Designing a nanobody against Cu-Zn superoxide dismutase

The target is Cu-Zn superoxide dismutase, an enzyme that disposes of superoxide. Its sequence is: MKLKMCLLAALFTAGTAYAAQSTVVLKEATPTGDGKAIGEVVITETEYGLLFTPKLAGLQAGVHGFHVHENPSCEPADKDGKSVPALKAGGHLDPAKTGVHKGPYDNSGHLGDLPGLVADSQGNANYAVLAPRLKSLKDVQERALMVHVGGDNYSDNPEALGGGGARMACGVIK

The binder, a 114-residue nanobody, starts as: QVQLVESGGGLVQAGGSLRLSCAASGSTSSIIIMGWYRQAPGKQRELVAAILRSGTIDYADSVKGRFTLSRDNAKNTVYLQMNSLKPEDTAVYYCNVLGRRDYWGQGTQVTVSS

Predicted structure:
Amino acid sequence: MKLKMCLLAALFTAGTAYAAQSTVVLKEATPTGDGKAIGEVVITETEYGLLFTPKLAGLQAGVHGFHVHENPSCEPADKDGKSVPALKAGGHLDPAKTGVHKGPYDNSGHLGDLPGLVADSQGNANYAVLAPRLKSLKDVQERALMVHVGGDNYSDNPEALGGGGARMACGVIK
Amino acid sequence: QVQLVESGGGLVQAGGSLRLSCAASGSTSSIIIMGWYRQAPGKQRELVAAILRSGTIDYADSVKGRFTLSRDNAKNTVYLQMNSLKPEDTAVYYCNVLGRRDYWGQGTQVTVSS
Repeated sequence: MKLKMCLLAALFTAGTAYAAQSTVVLKEATPTGDGKAIGEVVITETEYGLLFTPKLAGLQAGVHGFHVHENPSCEPADKDGKSVPALKAGGHLDPAKTGVHKGPYDNSGHLGDLPGLVADSQGNANYAVLAPRLKSLKDVQERALMVHVGGDNYSDNPEALGGGGARMACGVIK
Repeated sequence: QVQLVESGGGLVQAGGSLRLSCAASGSTSSIIIMGWYRQAPGKQRELVAAILRSGTIDYADSVKGRFTLSRDNAKNTVYLQMNSLKPEDTAVYYCNVLGRRDYWGQGTQVTVSS
């Protein structure tokens, strides 16, 4: 009877260990600052790396360059007399100072280079990508998440930085 | 495919309050963002507040602490409670819904007199 019915209240709150997550709001990057929100990316820690799960709309169909940039800012800055969207985000995250764009599966290139973001024929991006070189949300906290107009061939050839070109959407990772 | 019905707006003295409402109908399962933008004469349209599917709310810095966006998911309706209104808040306010495309309301005038 005393058998430890008293221990029922000590039933483990079988606390599901929630995977650590961060939600990033992405907004159009414009010459005057943040434009319209286009959706969110949820970043989730997994045993295989950081998983980036987008719910975005309004993209041109195809693969877009998708990168973590070094600075926690999406503000424009002047370059050659013109305002450049999201330029204050800086370059692709590169703490090892490799100086090269080699995509998500090569340790000798930018750490912030992610698998390309896929937009379907309706302009929606809902397909998750896994970045295996990023292990913890701390690796990307206080950085910027960027979507580029062009694609990404994971090389600096024939065009620098995979050919992504202009920064079309940006969000600060908190 | 998405129809928007806006209500609210009007003339109010500085320091006063207004509540805007926007109800979405039609193809609402595809909606990922609902919110409000505003445009003052001679200025670009700017975000006021938007709520995302996660429930995350993004406020413009100029309205934080004064405006509150809320959503009734059952009615696919967002409400913008605007408190401590200033003359600088005078603008046409547009409901915006992002689904497979952008949908915009017709706009409602908010005028804040000093």

The target's site spans strand residues, including Val25, Ile38, Glu40, Ala57 and Asn124, and loop residues, including Lys36, Ala37 and Gln122. Numbering runs sequentially along each chain, not by an antibody scheme. All structures and binding effects here are computed rather than measured, and may be mistaken. Each candidate changes the current lead, initially the starting binder, and is compared with it.

Does L52W+D102H, in CDR2 and CDR3, leave binding intact? No, predicted binding suffers. Neither this candidate nor the starting binder settles into a reliable pose, and neither change can be blamed individually.

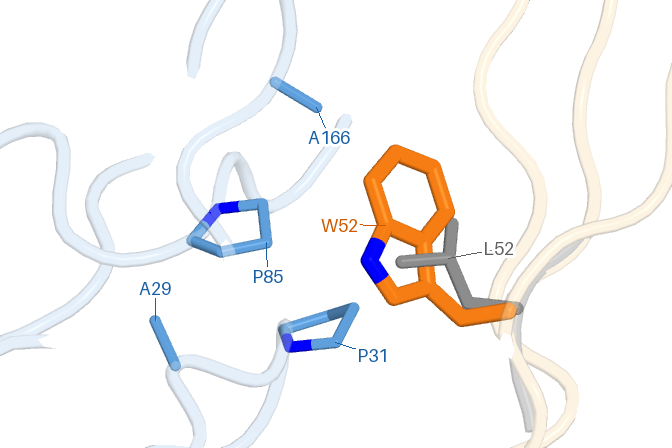
L52W near target Ala29, Pro31, Pro85 and Ala166, with the old binder laid onto the new pose, the old side chain gray, the new orange and target residues blue. In every panel, a dashed line is a polar contact in that particular model; the text goes by what most predictions agree on, which may be fewer bonds.

Does the S54E variant, in CDR2, hold the target more tightly? Seemingly not; its modelled grip loosens. A small hydroxyl gives way to a longer, charged side chain, but the placement remains too uncertain to explain the loss.

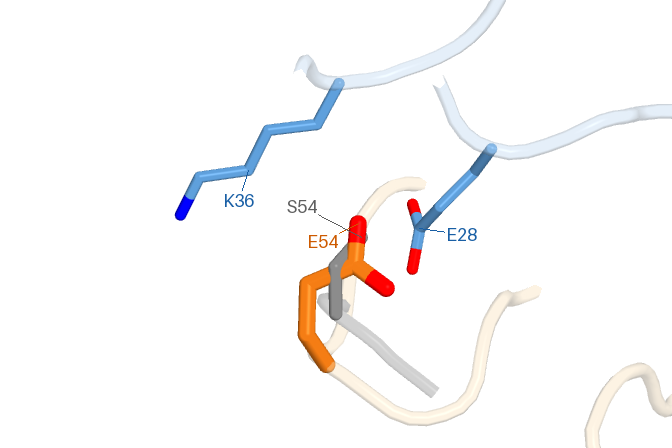
S54E near target Glu28 and Lys36, with the old binder laid onto the new pose.

What would you expect from I33T, in CDR1? Expect weaker binding, likely. Threonine keeps isoleucine's branching but is smaller and more polar; no dependable contacts emerge.

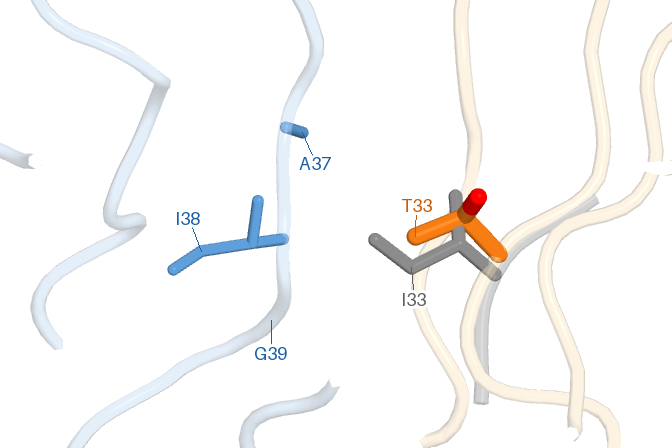
I33T with target Ala37, Ile38 and Gly39.

Would I32V+L98V, in CDR1 and CDR3, be a step backward? Yes, computed binding worsens. Both changes shorten hydrophobic side chains, but their effects cannot be separated and the pose stays unsettled.

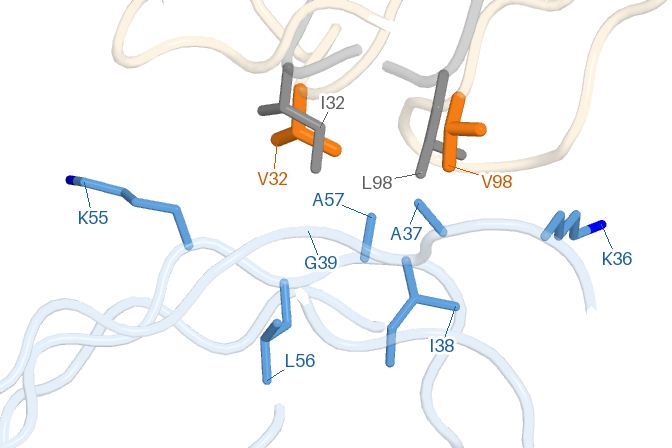
I32V+L98V with target Lys36 to Gly39 and Lys55 to Ala57.

Does D102T, in CDR3, preserve binding? No, it is predicted to impair it. The change removes a negative charge, though without a trustworthy pose no lost partner can be named.

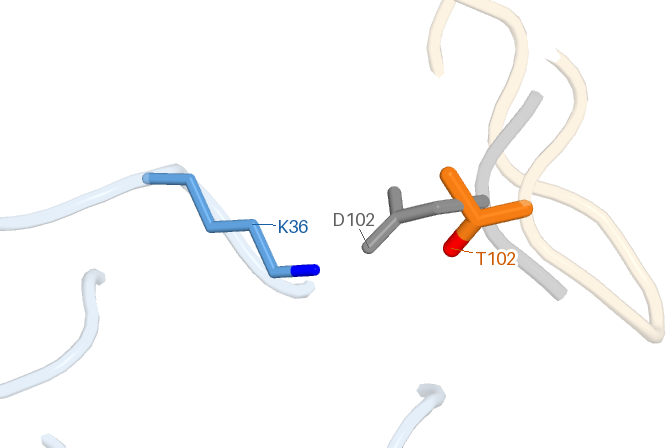
D102T with target Lys36.

Does N96W, at the base of CDR3, tighten the hold? Apparently not; the predicted hold weakens. A small amide becomes a bulky ring, and the binder still finds no definite position. The starting binder remains the lead.

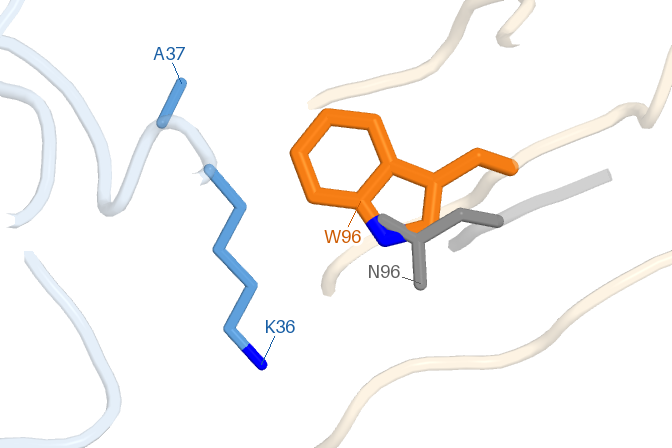
N96W with target Lys36 and Ala37.

What should happen with I33V, in CDR1? Expect much stronger binding. A credible pose appears, with the binder's Val33 just grazing target Ala37, Ile38 and Gly39. Since similarly sized threonine did not help, the position seems to need something both small and nonpolar, perhaps to let the surfaces close together. This becomes the current lead.

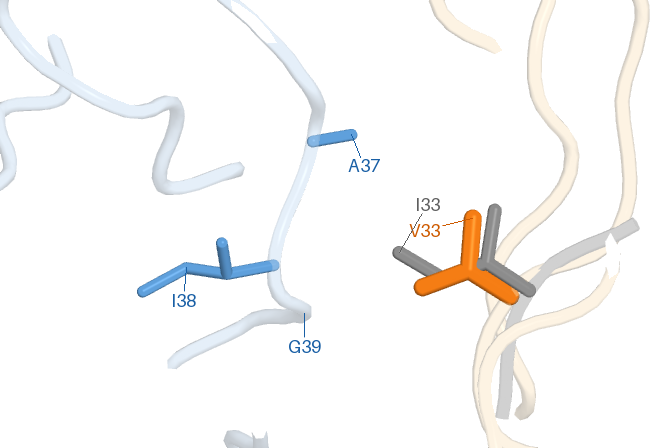
I33V with target Ala37, Ile38 and Gly39.

Would L98M, in CDR3, set the binder back? Yes, predicted binding worsens sharply. Leucine rests against target Ile38 and Ala57; methionine keeps Ala57 but trades Ile38 for Lys36, while the binder's Trp104 loses its contact with that lysine. Branched leucine probably fits this hydrophobic patch better.

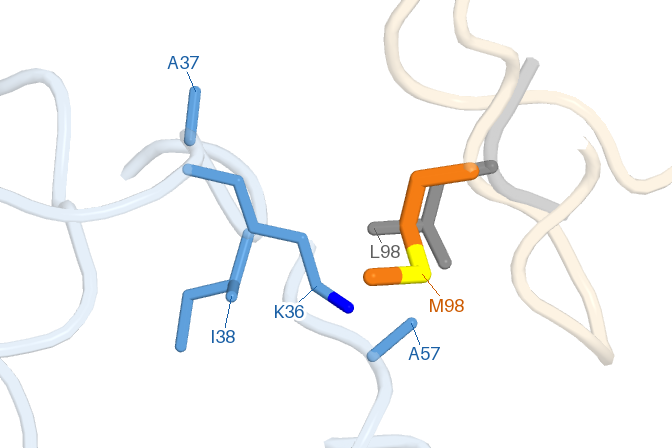
L98M with target Lys36, Ala37, Ile38 and Ala57.

Does L52M, in CDR2, leave binding intact? Yes, and the prediction improves. Both side chains lie against target Val25, Gly39 and Glu40, so the gain may come from resettling around them. The binder's Thr56 now hydrogen-bonds to target Glu40, its Val33 packs against target Ile38, and its Arg100 against target Gln122. A few contacts go, including a backbone hydrogen bond from binder Ser54 to target Glu40. L52M joins I33V in the lead.

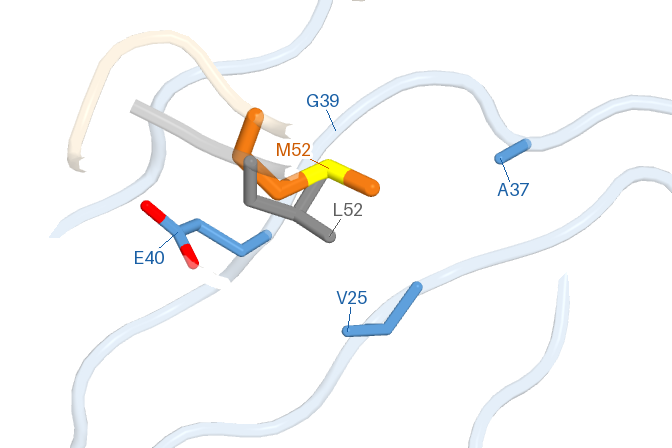
L52M with target Val25, Ala37, Gly39 and Glu40.

Does the V33T variant, in CDR1, grip more tightly? Seemingly not; its computed grip slackens. Valine now sits against target Ala37 and Ile38, whereas threonine keeps only Ile38. Swapping a methyl for a hydroxyl likely suits this nonpolar spot poorly, consistent with I33T.

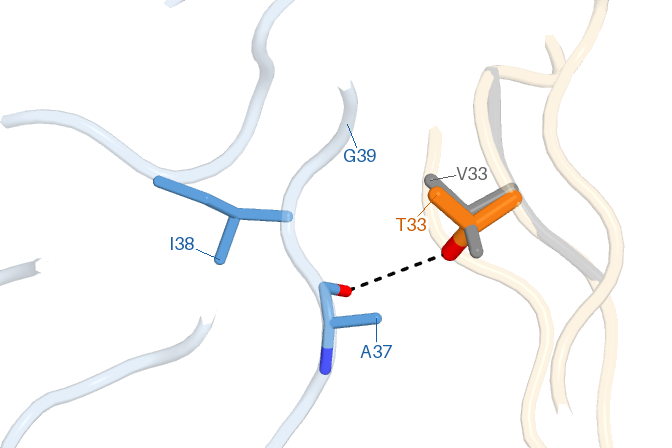
V33T with target Ala37, Ile38 and Gly39.

What would you expect from M52Y, in CDR2? Expect roughly unchanged binding. Tyrosine keeps methionine's partners, target Val25, Gly39 and Glu40, and adds Ala37. Other contacts reshuffle: the binder's Ser54 regains its backbone bond to target Glu40, while its Thr56 loses a bond to the same residue. Gains and losses may cancel, and methionine stays.

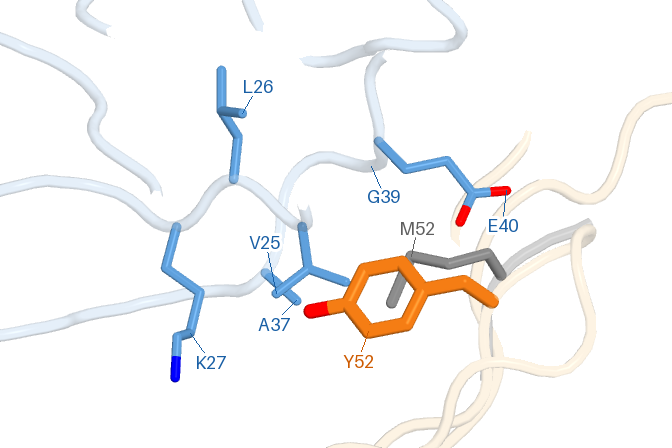
M52Y with target Val25 to Lys27, Ala37, Gly39 and Glu40.

Would T56Y, in CDR2, be a step backward? Yes, modelled binding declines. Threonine hydrogen-bonds to target Glu40, whereas tyrosine leans on target Thr23 and Val25. The new packing apparently does not repay the lost bond and the loosening of binder Val33 from target Ile38.

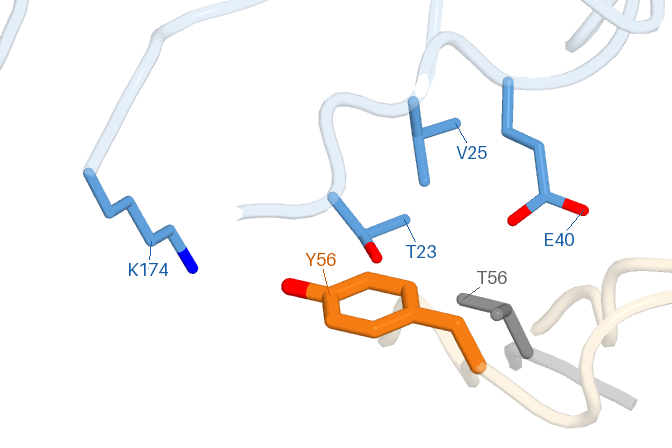
T56Y with target Thr23, Val25, Glu40 and Lys174.

Does R100D, in CDR3, preserve binding? Yes, predicted binding is essentially untouched. Arginine packs against and hydrogen-bonds to target Gln122, while aspartate finds no lasting partner. Either that contact is worth little or gains elsewhere, such as binder Trp104 returning to target Lys36, offset it. The lead is unchanged.

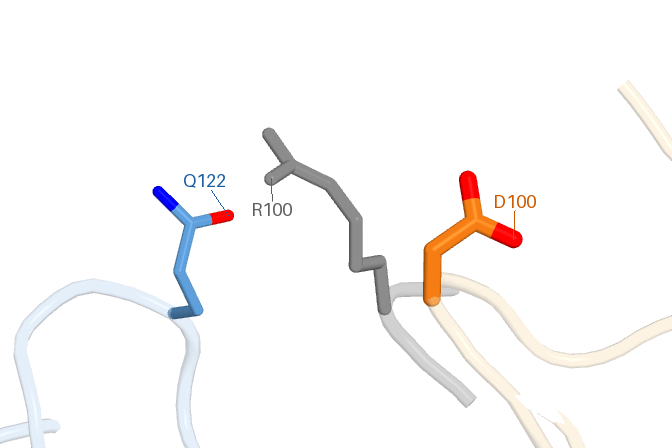
R100D with target Gln122.

Does R100Q+D102W, both in CDR3, strengthen the hold? Seemingly not; the modelled grip loosens drastically. In the lead, binder Arg100 engages target Gln122 and binder Asp102 forms a salt bridge with target Lys36; the candidate has no reliable pose at all. Since R100D was tolerated, suspicion falls on D102W, but this pair cannot establish that.

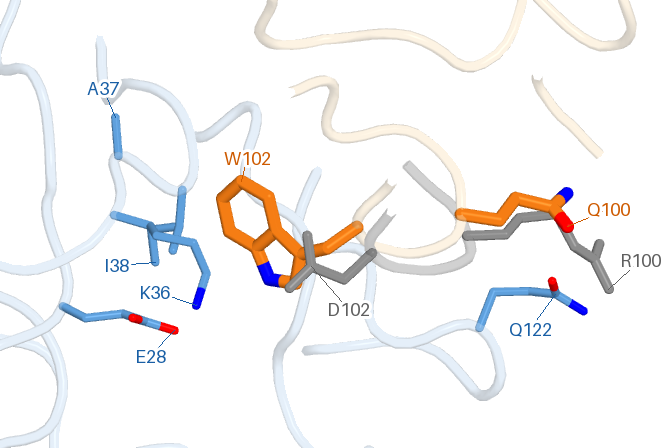
R100Q+D102W with target Glu28, Lys36, Ala37, Ile38 and Gln122.

What should R53K+R100N, in CDR2 and CDR3, do? Expect stronger binding, probably. Neither arginine nor lysine at binder position 53 touches the target steadily. The binder's Asn100 keeps arginine's contacts with target Gln122 and adds a hydrogen bond to target Asn124, plausibly because a short amide can both donate and accept bonds. Neither change was tested alone, so they share the credit, and both enter the lead.

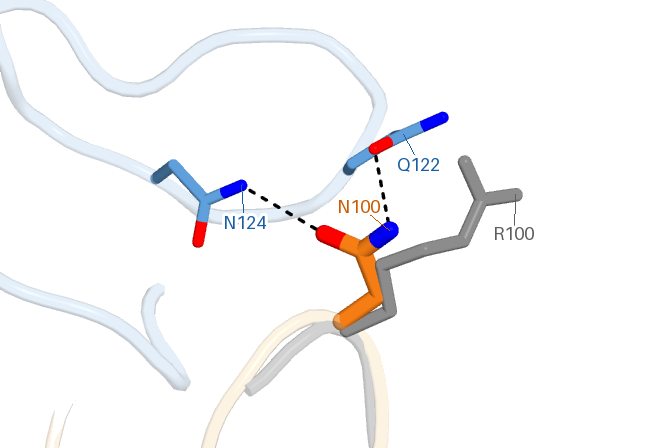
R100N with target Gln122 and Asn124.

Would D102W alone, in CDR3, set the binder back? Yes, predicted binding falls steeply. Tryptophan spreads across target Lys36, Ala37 and Ile38 but gives up aspartate's salt bridge with Lys36, and binder Asn100 loses its bond to target Asn124. Every candidate lacking this aspartate has fared worse, suggesting that charge matters more here than contact area.

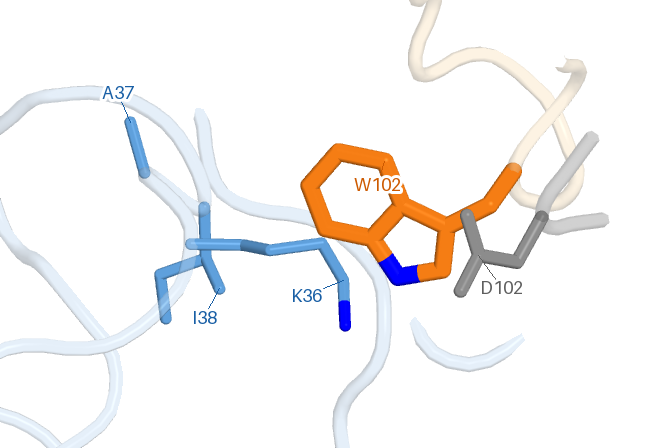
D102W with target Lys36, Ala37 and Ile38.

Does N96T, at the base of CDR3, leave binding intact? No, it severely impairs computed binding. Asparagine only brushes target Lys36, and threonine makes no steady contact, too small a difference to explain the drop. The binder's Val33, Asp58 and Asn100 also lose contacts. With N96W also unfavorable, asparagine may help shape the loop.

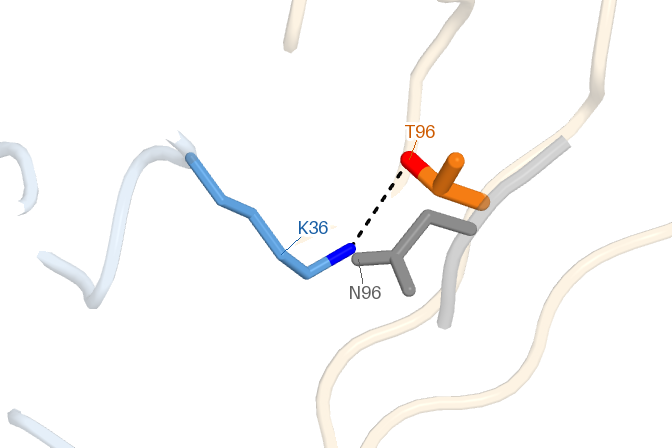
N96T with target Lys36.

Does the G99V variant, in CDR3, hold on more tightly? Seemingly not; its predicted grip eases. Glycine skims target Ala57, Gly58 and Asn124, and valine skims only Ala57 and Asn124. Hydrogen bonds from binder Asn100 to target Asn124 and from binder Thr56 to target Glu40 disappear. Glycine's flexibility may let the loop position its neighbor.

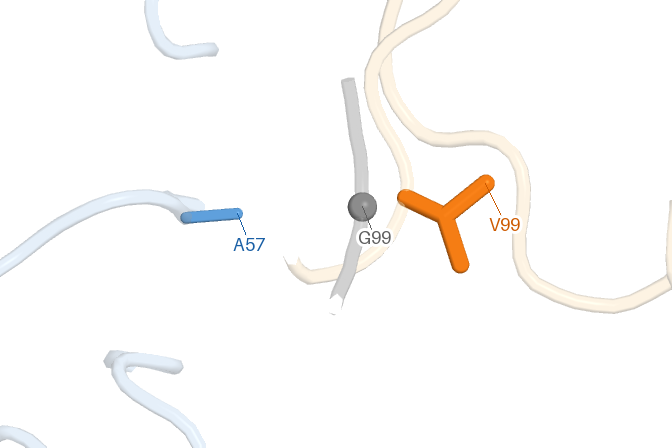
G99V with target Ala57.

The best design is I33V+L52M+R53K+R100N, which has a confidently modelled interface and far better predicted binding than the start: QVQLVESGGGLVQAGGSLRLSCAASGSTSSIIVMGWYRQAPGKQRELVAAIMKSGTIDYADSVKGRFTLSRDNAKNTVYLQMNSLKPEDTAVYYCNVLGNRDYWGQGTQVTVSS

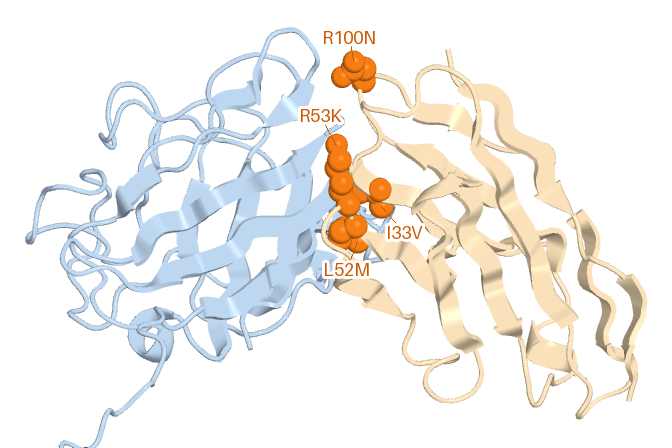
The final complex, with the target pale blue, the binder pale orange and the changed side chains as orange spheres.

What does this target want? The predictions favor close nonpolar packing around its Ile38 and Ala57, supplied by the binder's small Val33, branched Leu98 and Ile32. Over target Val25, Gly39 and Glu40, they favor methionine at binder position 52, with tyrosine about as good.

Polar partners complete the modelled interface. Target Lys36 pairs with binder Asp102, and target Glu40 with the small hydroxyl residues Ser54 and Thr56. Target Gln122 and Asn124 bond to binder Asn100, tested only alongside Lys53. Untested contacts include binder Asp58's salt bridge with target Lys27, and framework Tyr37 packing against target Lys36 and bonding to the backbone of target Ala37. Framework Lys64 lies near target Lys174, a possible repulsion.

In the binder, the predictions argue against isoleucine or threonine at 33, glutamate at 54, tyrosine at 56, methionine at 98 and losing the charge at 102. They also favor keeping Asn96 and Gly99, although both hardly touch the target.